# A nanobody against a bacterial CYTH domain-containing protein

The target, a bacterial CYTH domain-containing protein: MAVEIERKWLVPGPLPGIVAAVAAEPIEQGYLVIAEDGSEARLRRKSGRPVLTVKSAGTLTRQETEIDLSEDQYAALWPATAGRRLTKDRHRLPDGIDVDVYTGALAGLIVAEVEFASESDADAFTAPDWFGTDVTADLAYKNHRLATRGRPDGA

The starting nanobody, numbered sequentially along its chain: QVQLVESGGGLVQAGGSLRLSCAASGRTSSIALMAWFRQAPGKEREFVAAVLKSGGTNYADSVKGRFTISRDNAKNTVFLQMNSLKPEDTAVYYCAALVISYTGNKYKASLYWGQGTQVTVSS

Backbone model:
């Protein structure tokens, strides 16, 4: 089990050139269970690699466990995620910055996620000017809410 | 290393109720999630309901409001209370358990399935 410390921002389009130069990694993910307190169990395939992630409740700081799955395990569990799925293309930048360009039903949404070593680093972080609204505490932009309810403002 | 035994299936008329049980035995200490799936003849296995060790639940839309999943962590048993049954609920119901274990310096997932119990809902 590891602690994940992460902040999120909306990124108004278009995608900046520095981000576009980085090859995207396709991600599909779906949620097995979403608890009322916001804890979750989810399946994800990133660049073909199937994983299970279990996360505690929270926004900035969460306990996280990530487990590799076999293809058979992923296939058996994937039906449980119906109606609770999303897809995105991830551009991984230096310094723990991921820029996710959502696809499918969430097309038009771009989110920057930044992972931090500590909460003090997260608090001290100054976002680049191409980051928009900080949505770390906005529950409507949690991936499990996007997967079940779609984009809050629409495209 | 984990065995799952379902019980409680049977024949019931539409509108009736059944309660399924699934008891886990063996090395059960790290069962993170228990779930029910079902498979009707000629169809793919579909999700019914799941419950986390922490108590969080999820239901397929087709069963919300009619089915209730619960678990007894001390007994490693999951239940499915099925009310207001419809002919389209006819299927073999399978219990599943997702075990997350930590050995060495690595987490591992294991997925276990029961043999299934038949539920038949007549009109």
């Amino acid at each position: 089990m590891a602690v994940e410390i992460e902040r999120k921002w909306l990124v108004p389009g278009p995608l900046p050139g520095i981000v576009a130069a980085v090859a995207a990694e396709p991600i599909e993910q779906g949620y097995l269970v979403i608890a009322e307190d916001g804890s979750e169990a989810r399946l994800r395939r990133k660049s073909g690699r199937p994983v299970l992630t279990v996360k505690s409740a929270g926004t900035l700081t969460r306990q996280e466990t990530e487990i590799d799955l076999s293809e058979d395990q992923y296939a058996a569990l994937w039906p449980a995620t119906a109606g609770r799925r999303l897809t995105k293309d991830r551009h991984r930048l230096p310094d723990g910055i991921d820029v996710d360009v959502y696809t499918g039903a969430l097309a038009g949404l771009i989110v920057a996620e930044v992972e931090f070593a500590s909460e003090s680093d997260a608090d001290a972080f100054t976002a680049p000017d191409w980051f928009g609204t900080d949505v770390t505490a906005d529950l409507a932009y949690k991936n499990h809410r996007l997967a079940t309810r779609g984009r809050p403002d629409g495209a | 290393q984990v065995q799952l035994v379902e019980s409680g299936g049977g024949l019931v008329q539409a509108g009736g109720s059944l309660r399924l049980s699934c008891a886990a035995s063996g090395r059960t200490s790290s069962i993170a999630l228990m779930a029910w799936f079902r498979q009707a003849p000629g169809k793919e296995r579909e999700f019914v309901a799941a419950v986390l060790k922490s108590g969080g639940t999820n239901y397929a839309d087709s069963v919300k409001g009619r089915f209730t999943i619960s678990r007894d962590n001390a007994k490693n048993t999951v239940f499915l209370q099925m009310n207001s049954l419809k002919p389209e609920d006819t299927a073999v119901y399978y219990c599943a358990a997702l075990v997350i274990s930590y050995t060495g310096n690595k987490y591992k997932a294991s997925l276990y399935w029961g043999q299934g119990t038949q539920v038949t809902v007549s009109s």

Nothing was measured in the laboratory; all structures and outcomes here are computed predictions.

## Hydrophobic contacts across the CDRs

Round 1 paired L52V in the binder's CDR2 with I100V in CDR3, and the variant was predicted to bind worse than the starting design. Binder Leu52 had rested against target Val33, and binder Ile100 against target Leu52 and Ile67. Both substitutions trimmed a hydrophobic side chain, but the variant could not be placed reliably, leaving the cause open.

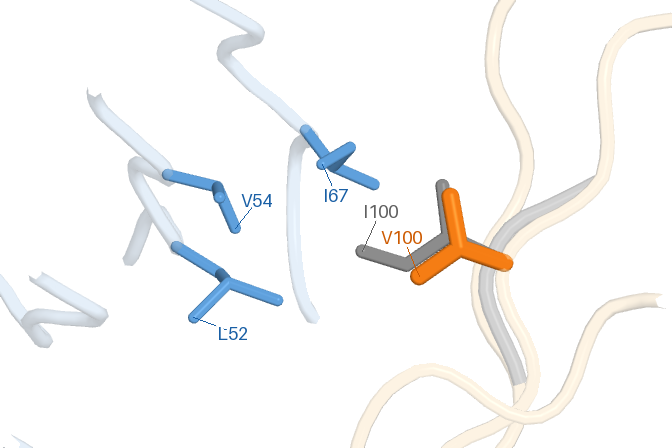
I100V, overlaid on the earlier pose, with the old side chain gray, the new one orange and target Leu52, Val54 and Ile67 blue. Dashes in these pictures mark polar contacts in a single prediction; the description keeps to bonds found in a majority of the models.

In round 2, predicted affinity after L33F and L52F stood below that of the starting design, still the current lead. Binder Leu33 in CDR1 had touched target Leu32, next to the Val33 met by binder Leu52. The rigid rings may have fitted this patch poorly, though no dependable pose emerged to show it.

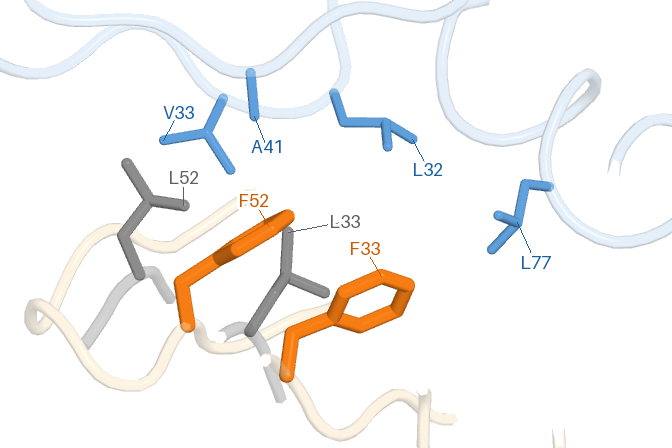
L33F and L52F with target Leu32, Val33, Ala41 and Leu77.

Taken as a pair, I100L and L111F in round 3 were expected to bind less tightly than the current lead. In CDR3, one moved the branch point of the side chain facing target Leu52 and Ile67, and the other enlarged the one facing the target's helical Leu77. Both preserved hydrophobicity, yet the pose became uncertain.

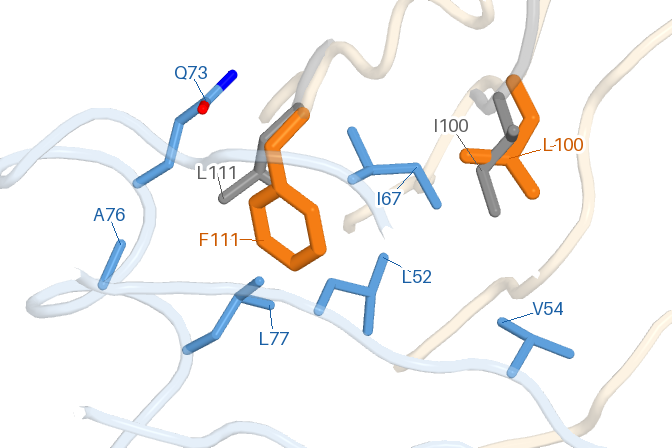
I100L and L111F, overlaid on the earlier pose, with target Leu52, Ile67, Gln73 and Leu77.

## CDR2 and the target backbone

For the N58S variant in round 4, computed affinity improved. Binder Asn58 had hydrogen-bonded to the backbone of target Leu32 while leaning on target Val33 and Arg84. Serine kept the bond and the Val33 contact but gave up the packing against Arg84. A shorter polar side chain probably reached the same backbone with less crowding. This variant became the current lead.

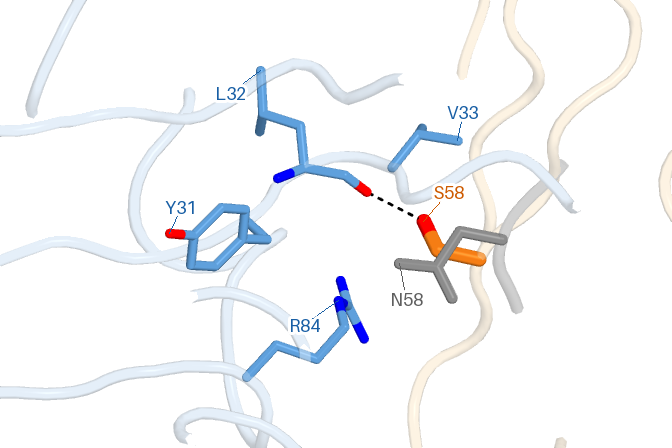
N58S with target Tyr31, Leu32, Val33 and Arg84.

## CDR3 along the target strand

Round 5 combined N105G and Y107L, and the variant was predicted to bind worse. Binder position 105 had no lasting target contact with either residue. Binder Tyr107 had lain against target Met1, Thr65 and Ile67 and hydrogen-bonded to the Met1 backbone. Leucine, shorter and without a hydroxyl, kept Thr65 and Ile67 but lost Met1, a plausible source of the decline.

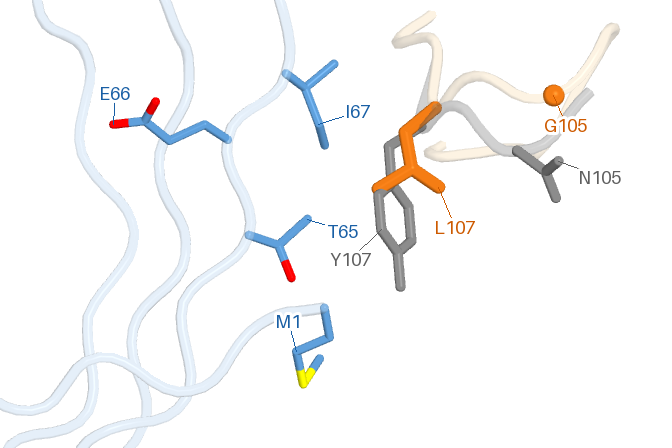
N105G and Y107L with target Met1, Thr65, Glu66 and Ile67.

In round 6, modelled affinity after Y107L alone stood far below that of the current lead. Without the tyrosine spanning target Met1, Thr65 and Ile67, the binder had no reliable placement. This isolated the substitution as costly in this background, although the contacts did not explain why the drop had been smaller alongside N105G.

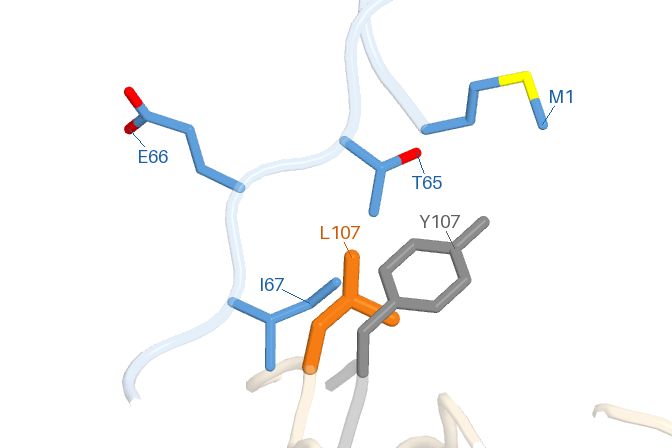
Y107L with target Met1, Thr65, Glu66 and Ile67.

Taken together, T103V and K106R in round 7 were predicted to give tighter binding. Neither CDR3 position had held a steady contact, and binder Val103 still made none. Binder Arg106, however, formed a salt bridge with target Asp68, despite lying near the like-charged target Arg49. Arginine's long reach and broad charged group may have suited that site, though its effect was not separated from that of T103V.

Contacts also shifted elsewhere. Binder Tyr107 gained a backbone-to-backbone hydrogen bond with target Asp68 and stopped packing against Met1, while keeping its hydrogen bond there. Binder Leu52 reached target Ala41, and binder Ile100 left target Leu52. Both substitutions were carried forward.

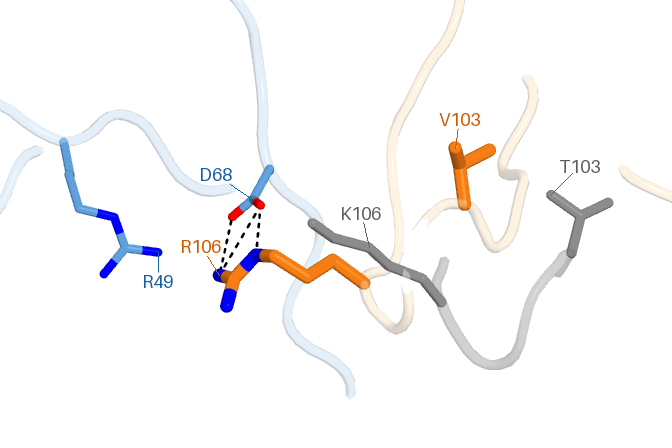
T103V and K106R with target Arg49 and Asp68.

## CDR2 beside target Val33 and Ala35

For the G56R and T57N variant in round 8, predicted affinity declined sharply. Binder Gly56 had only grazed target Val33 and Ala35, as binder Thr57 had Val33 and Ile34, and the variant gave no trustworthy pose. Such light contacts can hide a structural role: glycine permits backbone angles that other residues resist, and this loop may have needed them.

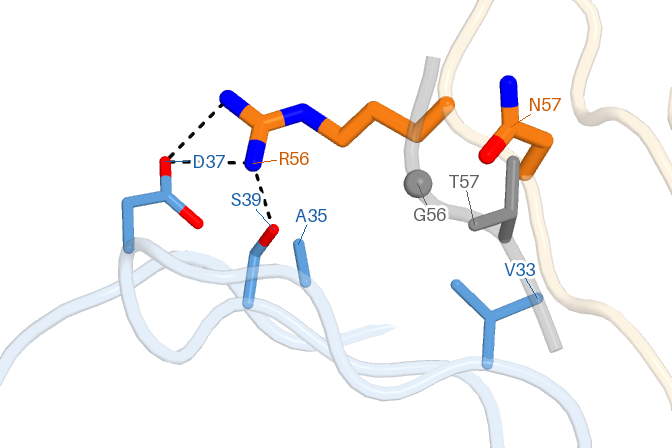
G56R and T57N with target Val33, Ala35, Asp37 and Ser39.

Round 9 introduced G56L and S58W, and the variant was computed to bind far worse. In the current lead, binder Ser58 touched target Val33 and hydrogen-bonded to both the target's Leu32 backbone and Arg84. Tryptophan was unlikely to fit that small polar site, but with the glycine also replaced and the pose unresolved, the loss could not be assigned to either change.

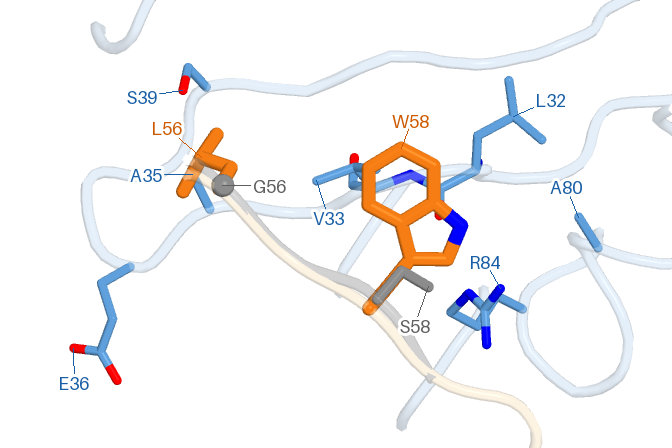
G56L and S58W, overlaid on the earlier pose, with target Leu32, Val33, Ala35 and Arg84.

## CDR3 around target Ile67

In round 10, predicted affinity after I100V and Y107L stood about level with that of the current lead, which was retained. Binder Val100 met target Ile67 just as isoleucine had. Binder Leu107 lost target Thr65 and the bond to Met1, but kept Ile67 and the main-chain bond to Asp68, an interaction that uses no side-chain atoms.

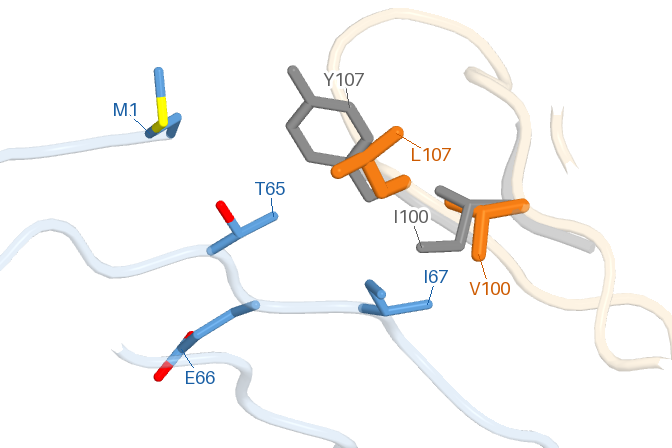
I100V and Y107L with target Met1, Thr65, Glu66 and Ile67.

Taken alone in round 11, Y107L was expected to bind far less tightly than the current lead. Leucine held only target Ile67, losing the tyrosine's links to Met1, Thr65 and Asp68, and binder Leu52 parted from target Ala41. Comparison with round 10 suggested that valine at binder position 100 had helped the loop accommodate the leucine.

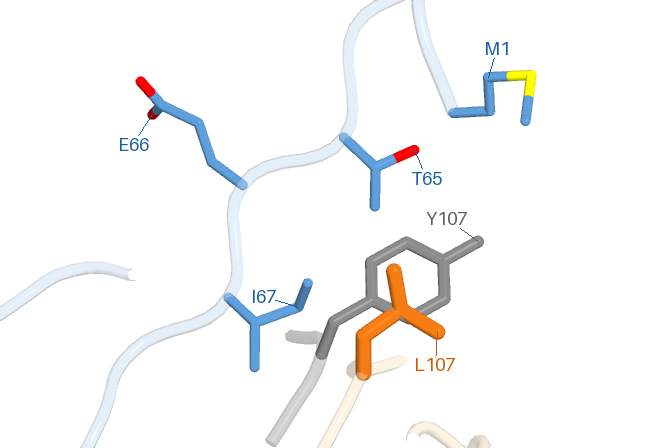
Y107L with target Met1, Thr65, Glu66 and Ile67.

For the V99G and I100V variant in round 12, modelled affinity improved. Binder position 99 made no persistent contact before or after, and position 100 stayed against target Ile67, so the contacts did not explain the gain. Smaller residues may have let CDR3 settle more easily. Both substitutions entered the current lead.

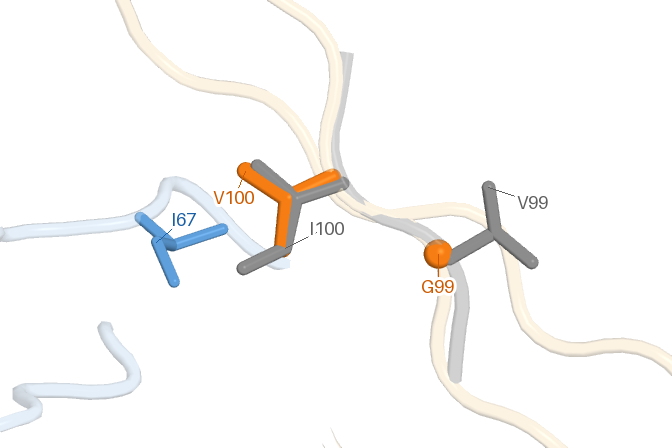
V99G and I100V with target Ile67.

## CDR1 and CDR2 against the target strands

Round 13 brought G56E and Y59F into CDR2, and the variant was predicted to bind far worse. Binder Glu56 packed against target Ala35, which glycine had merely brushed, while binder position 59 stayed at the fringe of target Arg84. The firmer contact therefore accompanied a large loss. All three replacements of Gly56 had now fared badly, consistent with a need for glycine, although each came with a second substitution.

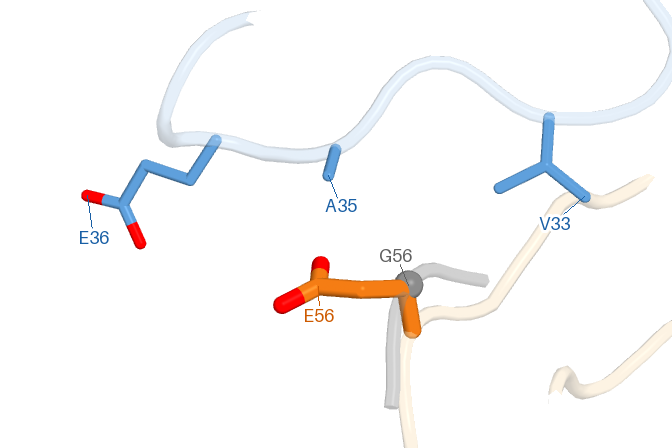
G56E with target Val33, Ala35 and Glu36.

In round 14, computed affinity after A32L and N105G stood above that of the current lead. Binder Ala32 in CDR1 had made no stable contact, whereas leucine reached target Val54. Binder position 105 still had no steady partner. Covering more hydrophobic surface was the simplest explanation, though the glycine might have contributed through loop shape. Both substitutions were kept.

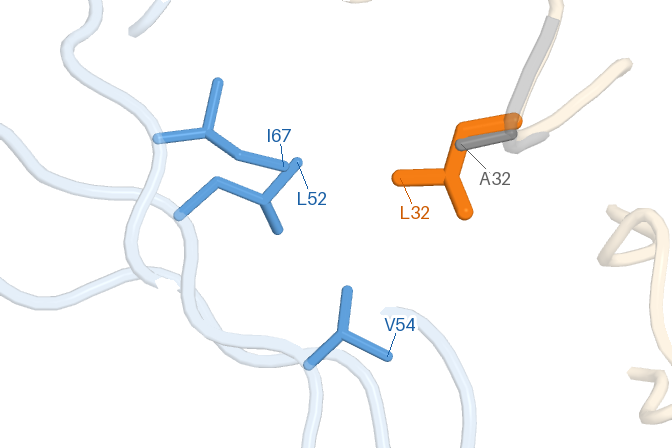
A32L with target Leu52, Val54 and Ile67.

Taken together, A50S and S58N in round 15 were predicted to weaken binding. Binder Ala50 had skimmed target Val33, and serine there hydrogen-bonded to the backbone of target Leu32. Binder Asn58 bonded to that backbone too and pressed against target Leu32, Val33 and Arg84, but lacked the serine's hydrogen bond to Arg84. Binder Leu33 also gained contact with target Leu32. The added contacts may not have repaid the cost of crowding polar groups and removing their water, a reading consistent with round 4.

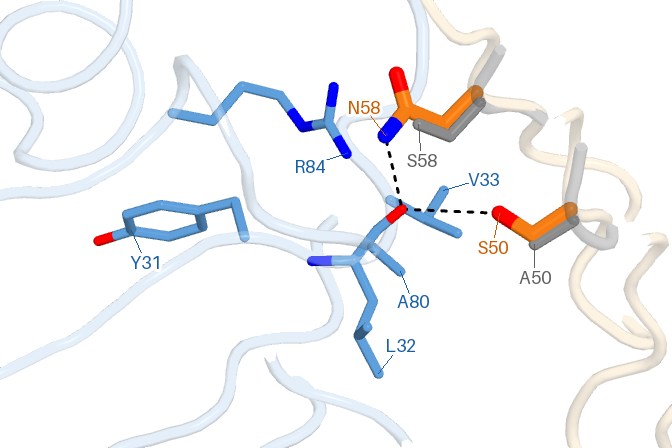
A50S and S58N with target Leu32, Val33, Ala80 and Arg84.

For the L52F and T57F variant in round 16, predicted affinity declined. Binder Phe52 met the same target Val33 and Ala41 as leucine. Binder Phe57 only grazed Val33 and lost threonine's faint touch on target Ile34. Across the interface, binder Tyr107 lost its bond to target Met1, suggesting that the extra bulk had shifted the nanobody.

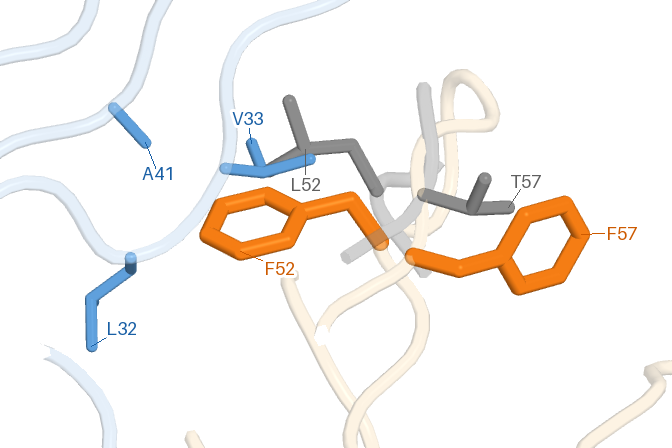
L52F and T57F with target Leu32, Val33 and Ala41.

Round 17 made the single substitution L52W, and the variant was modelled as binding worse. Tryptophan kept target Val33 and Ala41 and extended to Val54. Meanwhile, binder Leu32 lost target Val54, and binder Ser58 lost both target Val33 and its bond to Arg84. The large ring apparently gained its contact at its neighbours' expense.

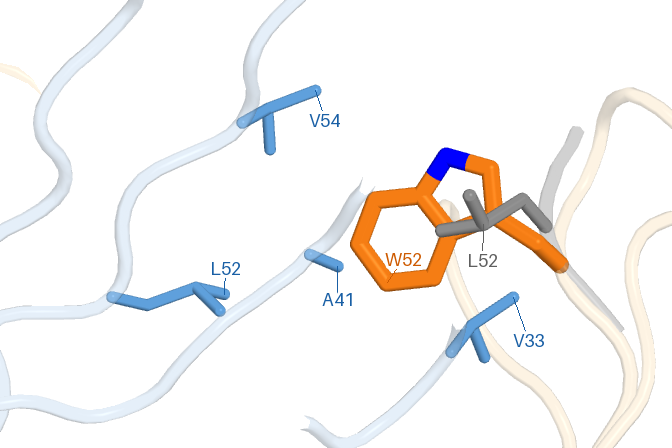
L52W with target Val33, Ala41, Leu52 and Val54.

## The whole interface

The best design came from round 14 and was predicted to bind far better than the start, with a confidently modelled interface. It carried A32L, N58S, V99G, I100V, T103V, N105G and K106R.

Its sequence: QVQLVESGGGLVQAGGSLRLSCAASGRTSSILLMAWFRQAPGKEREFVAAVLKSGGTSYADSVKGRFTISRDNAKNTVFLQMNSLKPEDTAVYYCAALGVSYVGGRYKASLYWGQGTQVTVSS

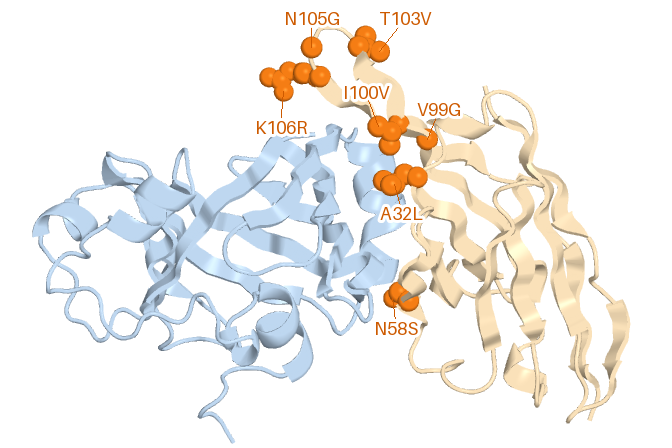
The final complex, with the target pale blue, the binder pale orange and side chains that differ from the start as orange spheres.

The predictions favored moderately sized aliphatic side chains against the target's strands: binder Leu32 on target Val54, binder Leu52 on target Val33 and Ala41, and binder Val100 on target Ile67. On the helical side, the binder's framework Phe47 covered target Ala80, and binder Leu111 met target Gln73 and Leu77.

Among polar contacts, they favored a small hydroxyl at binder position 58 for the target's Leu32 backbone and Arg84, arginine at 106 for target Asp68, and tyrosine at 107 to span target Met1, Thr65 and Ile67. The backbones of binder Tyr107 and Ala109 also bonded to target Asp68, and that of Ala109 to target Gln73.

They argued against aromatic bulk at binder position 52, larger residues at 58, leucine at 107 in most backgrounds and, on the evidence of paired substitutions only, replacing binder Gly56. A new contact was no guarantee of better predicted binding, especially when it displaced existing ones.